Engineer: Which surface of this Rhipicephalus lipocalin does the binder, an 80-residue minibinder, cover?

Target: MARFLCTYEPIWLYNTTASADRKCEVDEMKMINRLSVILMRSYYENGRKVSAYIQGTFDSSDRKRMFITIPSAAKAIVQSVTEDLMYLSKRLRCAVVRITVLPGLQAAGPEIIYDLRVRNFSLSRGPSKGCKNKFAKLATRSSRIYESKCQDILSTKIEQQLIIQGKEVPRNDHLR

Starting binder: MDEEEMLEVLKIFLNQNGFSDEEIKEYKKELKKYLKKGDFKKFQKKLNKEFYGDDDDDDNYIVFKAADGLFSFFDDDDDD

Predicted complex (target, then binder):
Amino acid sequence: MARFLCTYEPIWLYNTTASADRKCEVDEMKMINRLSVILMRSYYENGRKVSAYIQGTFDSSDRKRMFITIPSAAKAIVQSVTEDLMYLSKRLRCAVVRITVLPGLQAAGPEIIYDLRVRNFSLSRGPSKGCKNKFAKLATRSSRIYESKCQDILSTKIEQQLIIQGKEVPRNDHLR
Amino acid sequence: MDEEEMLEVLKIFLNQNGFSDEEIKEYKKELKKYLKKGDFKKFQKKLNKEFYGDDDDDDNYIVFKAADGLFSFFDDDDDD
Repeated sequence: MARFLCTYEPIWLYNTTASADRKCEVDEMKMINRLSVILMRSYYENGRKVSAYIQGTFDSSDRKRMFITIPSAAKAIVQSVTEDLMYLSKRLRCAVVRITVLPGLQAAGPEIIYDLRVRNFSLSRGPSKGCKNKFAKLATRSSRIYESKCQDILSTKIEQQLIIQGKEVPRNDHLR
Repeated sequence: MDEEEMLEVLKIFLNQNGFSDEEIKEYKKELKKYLKKGDFKKFQKKLNKEFYGDDDDDDNYIVFKAADGLFSFFDDDDDD
């Protein structure tokens, strides 16, 4: 995972099996070491640019895995996201990522999403054959997210900025 | 990335890696100082030494995206 993220190129969401409510999703690495990463993730939601700092921690026992924790301020439940690198192209141009979302309730079960992510300078050629083939084997349905006009998001003013990090969850939810 | 964003990213990163608030304040002062001089590479060396000491293991890296700190131990486009 870290080798793919360790770049100055914006990393675009090219295809996903998730619902297509977010447009032009792009990650920009801000700071990285062998243990962790800070990404700026930007997308359009309802025509507005939203950006968030994403804190990822790399699994010390599996270099393909990264953990992200999303605290819920409205609930005592912390949402956990695990990203697993399913395929990485030889020239680090694209990757296929499995996203496992744990809602914190066992009855709901995990949500599995597959992404095809592409480094910015590789967009002119598109994702490699290996990336396309791997994604097609994993994804029964998908949406194309990236299009050439998405490049404008990199210079668009942020209308909403979020920080996603493991902060304390408010304790006063319905506990009176 | 402007100075305000660099300071916020540094704060988030150091907090994630277990640094105290006082250590973070000191590193923020250091970043401002090195940016004023144009010596961002020296700041990155200082961070790398803080994380790894003088250990020259090739898995020991830190990359901070800045205008001139382009960077990284890993300028590697080739795949194997």

Analyst: Mainly the strands bearing target M31, I32, I38 and Y53, plus nearby loops. The binder's first helix lies against them, while binder V63 and K65, in a loop, form backbone hydrogen bonds with target I32 and K30. All structures and outcomes here are computed, and none has been measured.

Engineer: What does V9L+F64L do to the binder?

Analyst: It scores below the starting design, our baseline. Helix residue V9 sits against target K30, M31 and Y53, and loop residue F64 also meets M31. The variant has no reliable placement, so crowding by the larger L9 and loss of the ring are only possibilities.

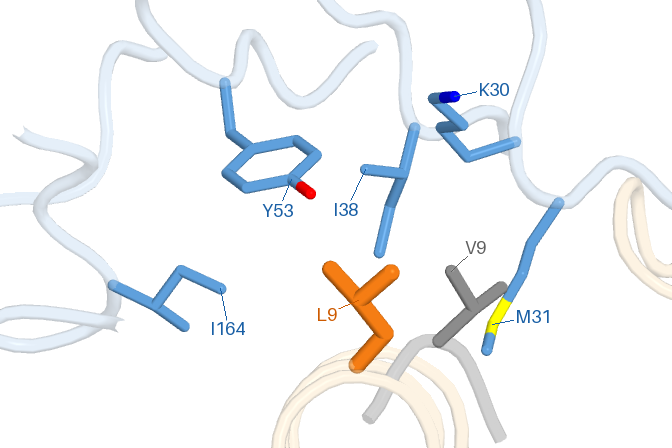
V9L near target K30, M31 and Y53, with the old side chain gray, the new one orange and target residues blue. Here and below, any dashes link polar atoms that lie close in one sampled model; the description keeps to bonds found in a majority of the models.

Engineer: And F13S+I62L?

Analyst: Predicted binding is weaker. Helix residue F13 covers target M31, I32, N33 and I38, while loop residue I62 touches N33. The new arrangement is uncertain, but serine probably leaves that largely hydrophobic patch uncovered. I62L may contribute too.

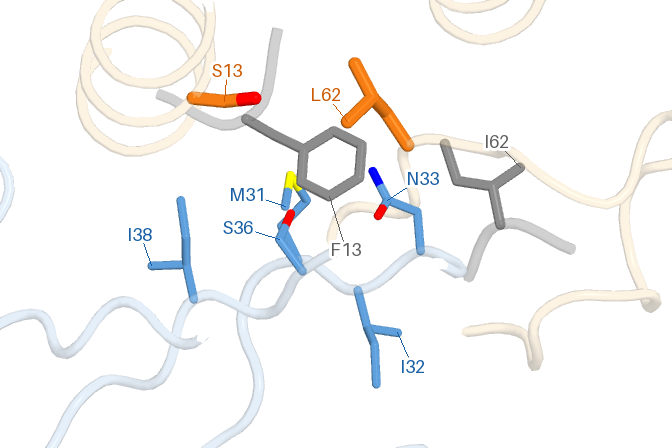
F13S+I62L beside target M31, I32, N33 and I38.

Engineer: How does Q16D+G69S fare?

Analyst: It ranks lower. From the helix, Q16 contacts target S36 and Q55 and hydrogen-bonds to the G56 backbone; loop residue G69 has no lasting contact. A short, charged aspartate may suit this uncharged patch poorly, though no dependable complex emerges to check that.

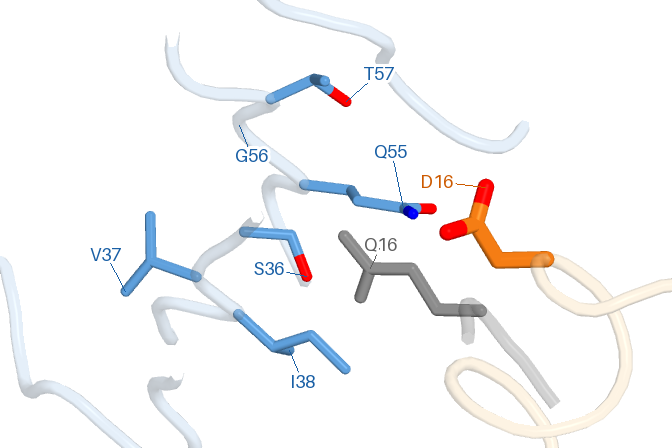
Q16D near target S36, Q55 and G56.

Engineer: What about I62V+L70A, both in the loop?

Analyst: It ranks about level, so the baseline stays. V62 still touches target N33, while A70 loses the backbone hydrogen bond L70 makes to target Y8. That bond appears dispensable here.

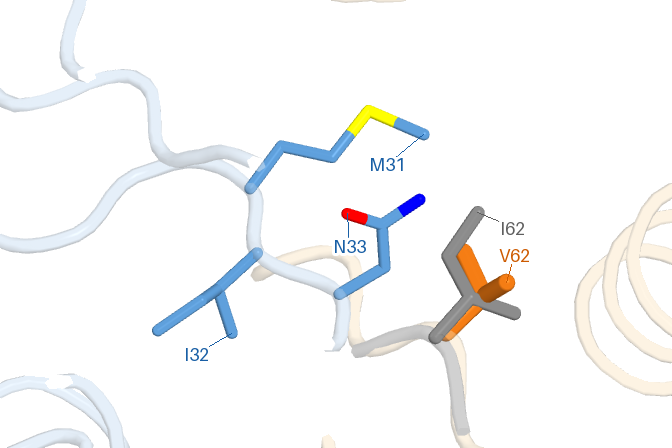
I62V beside target I32 and N33.

Engineer: F13Y alone?

Analyst: It is expected to reduce affinity, and the binding mode becomes unclear. Tyrosine adds only a hydroxyl, which may lack room or a partner around target M31 and I38. Alongside the serine variant, this suggests a site that wants a large, fully nonpolar side chain.

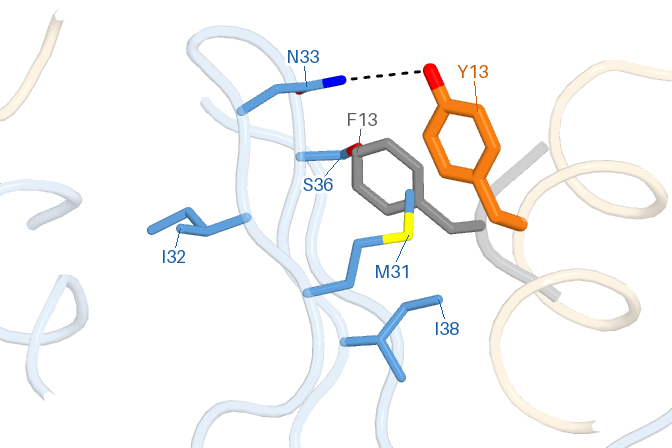
F13Y near target M31, I32 and I38.

Engineer: What happens with V9Q+F71L?

Analyst: The modelled interaction gets weaker, with no trustworthy fit. Glutamine puts a polar group where V9 meets target M31 and Y53, and the loop loses the ring F71 rests on target Y8. Both replacements for V9 are larger, hinting at tight space, but neither comes alone.

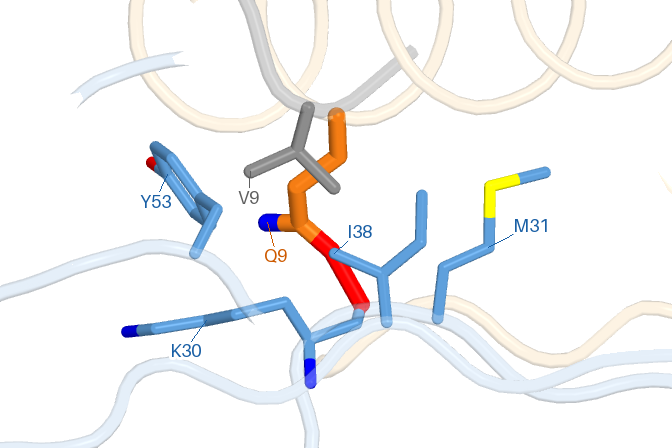
V9Q near target K30, M31 and Y53.

Engineer: How about V63W+F74I?

Analyst: This scores below the baseline. V63 nestles against target Y8 and I32, while F74, further along the loop, only grazes target C6. Tryptophan could disrupt the backbone pairing with I32, although the complex is too uncertain to show it.

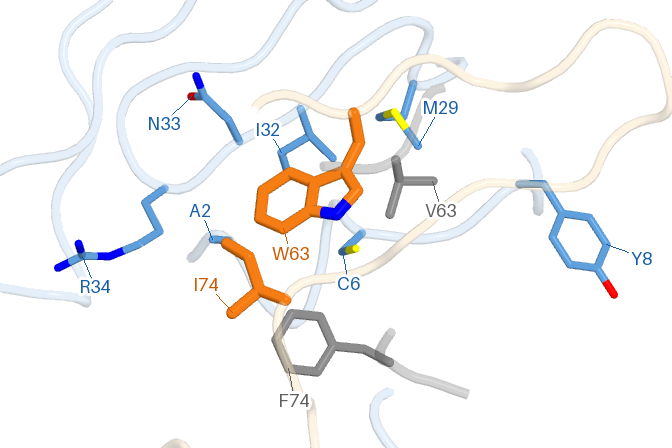
V63W+F74I near target C6, Y8 and I32.

Engineer: And L10M, in the helix?

Analyst: Predicted binding weakens, and the binder finds no convincing position. L10 leans on target M31. Methionine is also hydrophobic, so leucine's branched, less flexible shape may be what matters.

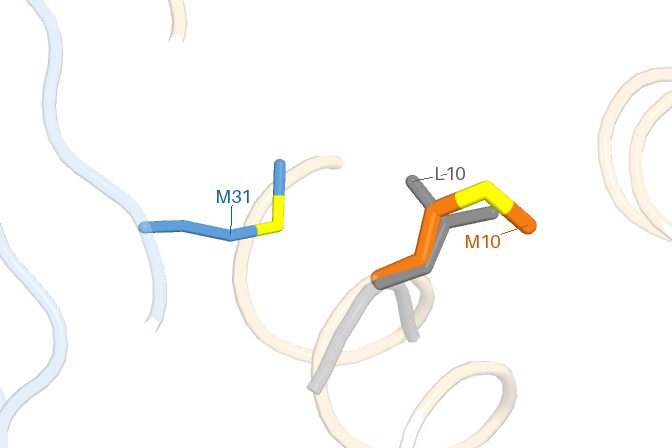
L10M beside target M31.

Engineer: What does I12L do?

Analyst: It is expected to enhance affinity and becomes the baseline. L12 keeps the contacts with target I38, Y53 and Q55 but drops I163, while binder F51 picks up target L35. Leucine generally suits helices better than isoleucine, which may help; the contacts alone offer no clear explanation.

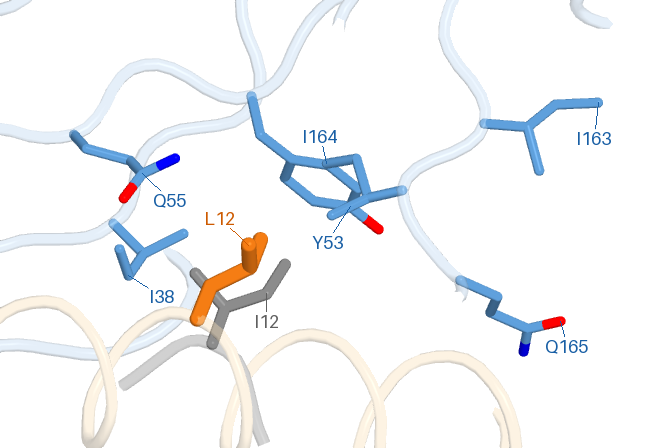
I12L near target I38, Y53, Q55 and I163.

Engineer: Add D59E+K65M to that?

Analyst: The pair ranks higher and is carried forward. In the loop, D59 only brushes target R34, whereas the longer E59 forms a salt bridge with target R63. M65 gives up lysine's salt bridge to target E28 but keeps its contacts with Y8 and K30, including the backbone bond. Binder F13, F51 and Y52 lose contact with target S36, L35 and R34, respectively. The new bridge or methionine's nonpolar surface could explain the gain.

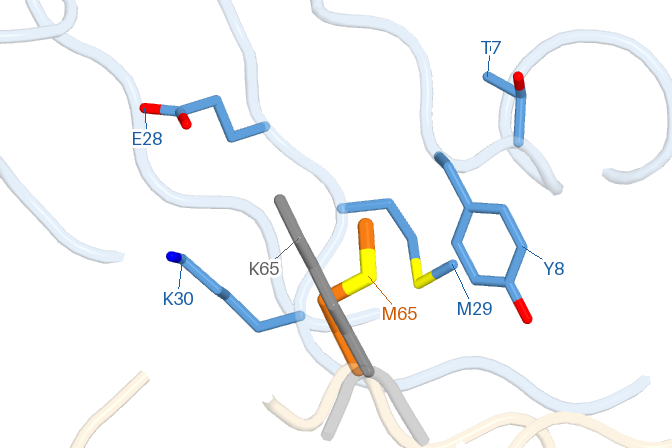
K65M near target Y8, E28 and K30.

Engineer: What about D80W, at the C-terminus?

Analyst: The modelled interaction gets weaker. D80 skims target R91 and R93, while tryptophan finds no steady partner. Losing a negative charge near those arginines may be the cost.

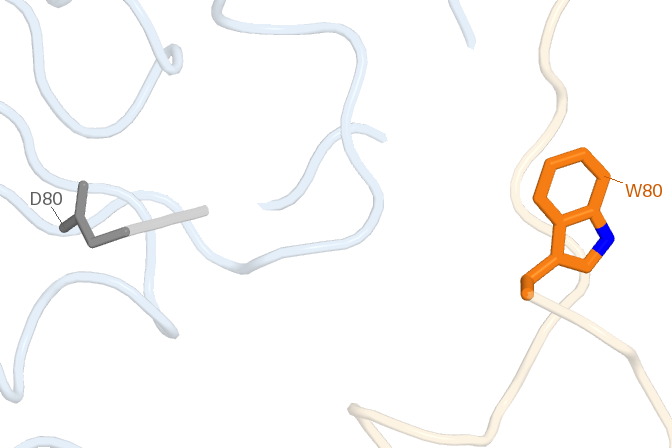
D80W, with the old binder overlaid on the new pose and no target residue close enough to draw.

Engineer: And E8N+N60Q?

Analyst: It ranks lower. Helix position 8 just grazes target Y53 either way. In the loop, Q60 loses the hydrogen bond N60 makes to target R34, and the neighbouring E59 bridge disappears. Binder Y52 regains R34, but the lost polar contacts plausibly outweigh that.

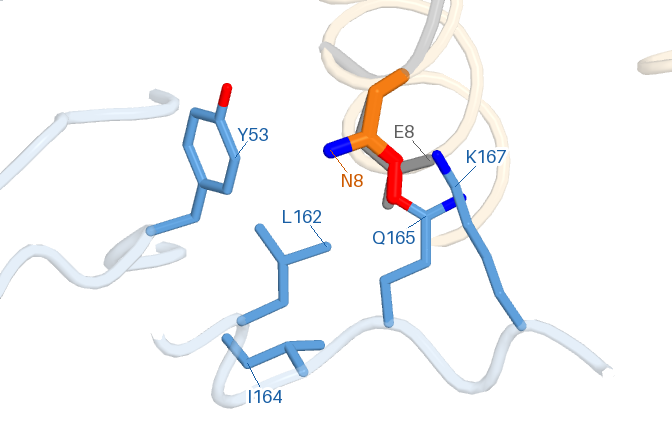
E8N near target Y53.

Engineer: How does D78P compare?

Analyst: Predicted binding is weaker. Tail residue D78 lightly touches target K90 and R91, and proline makes no stable contact. Binder L12 gains target I163 and Y52 gains R34, so the contacts explain little. Proline's backbone restriction is one possible cause.

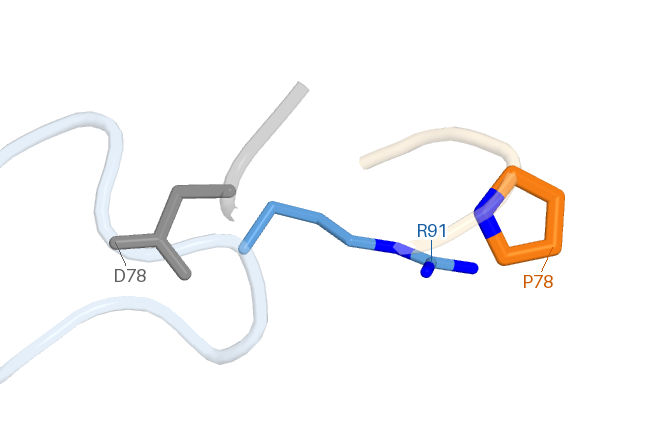
D78P near target R91, with the old binder overlaid on the new pose.

Engineer: What about Q16V+D78V?

Analyst: It scores about the same and is not kept. Valine loses Q16's hydrogen bonds to target G56 and T57 and scarcely reaches S36, Q55 and T57. V78 has no steady partner. New contacts from binder F13 to target S36, and from Y61 and I62 to target N33, may compensate. Neither those bonds nor the charge at 78 looks essential.

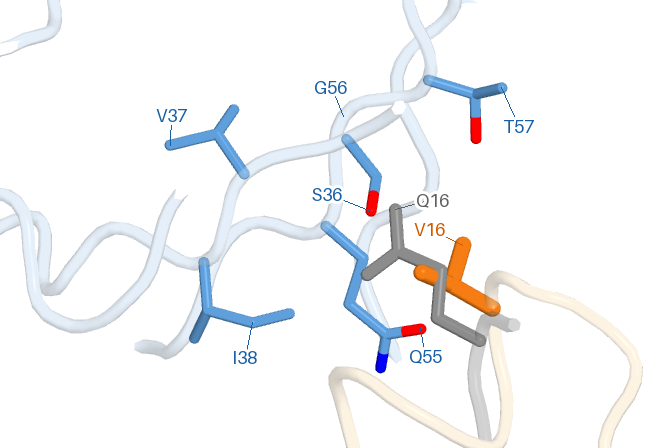
Q16V near target S36, Q55 and T57.

Engineer: And Q16L+D57S?

Analyst: The modelled interaction gets stronger, making this the baseline. L16 also lacks glutamine's hydrogen bonds, but sits snugly against target S36, Q55 and T57. The binder shifts, with F13 gaining target S36 and F74 gaining Y8. Leucine plausibly offers more reach than valine without aspartate's charge. Loop position 57 has no lasting contact before or after, but could act indirectly.

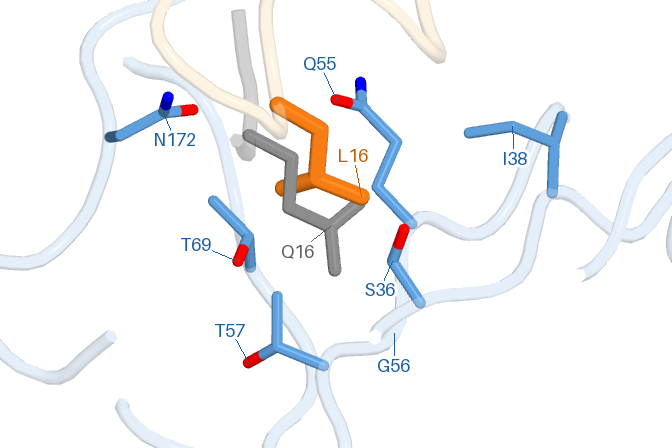
Q16L near target S36, Q55 and T57.

Engineer: What does V63A+S72R do?

Analyst: It is expected to reduce affinity. A63 keeps the backbone bond to target I32 but loses valine's packing against M29 and I32, while loop position 72 stays unengaged. Binder F74 loses target Y8, Y52 swaps its hydrogen bond from target N33 to the R34 backbone, and F51 gains target L35. With the tryptophan variant, this suggests valine is a good size, though both involve second changes.

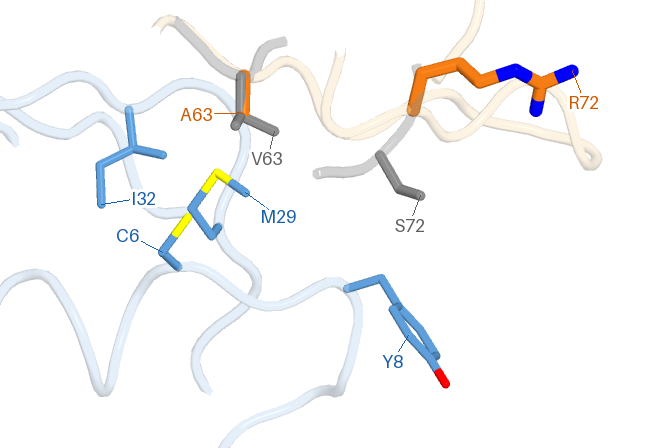
V63A+S72R near target Y8, M29 and I32.

Engineer: Which design is best overall?

Analyst: The one carrying I12L+Q16L+D57S+D59E+K65M. It ranks far above the start, and its interface is predicted with confidence.

Final binder: MDEEEMLEVLKLFLNLNGFSDEEIKEYKKELKKYLKKGDFKKFQKKLNKEFYGDDDSDENYIVFMAADGLFSFFDDDDDD

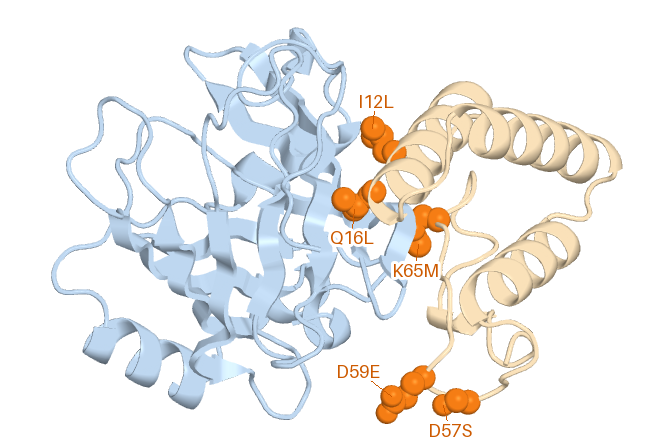
The final complex, with the target pale blue, the binder pale orange and side chains that differ from the start as orange spheres.

Engineer: So what does this target want from a binder?

Analyst: The predictions favor a nonpolar helix face over target M31, I38 and Y53: compact V9, leucines at 10 and 12, and phenylalanine at 13, extended by L16 against target S36, Q55 and T57. In the loop, they favor V63 and M65, which combine hydrophobic packing with backbone bonds to target I32 and K30, alongside F64 on M31.

Polar contacts surround this core: binder E5 with target K30 and Y53, N17 with S36, Y52 with N33, E59 with R63, and N60 with R34. The predictions argue against a hydroxyl at 13, methionine at 10, proline at 78 and tryptophan at 80. Less certainly, since the evidence comes from paired changes, avoid larger residues at 9, aspartate at 16, lengthening N60, and anything much larger or smaller than valine at 63.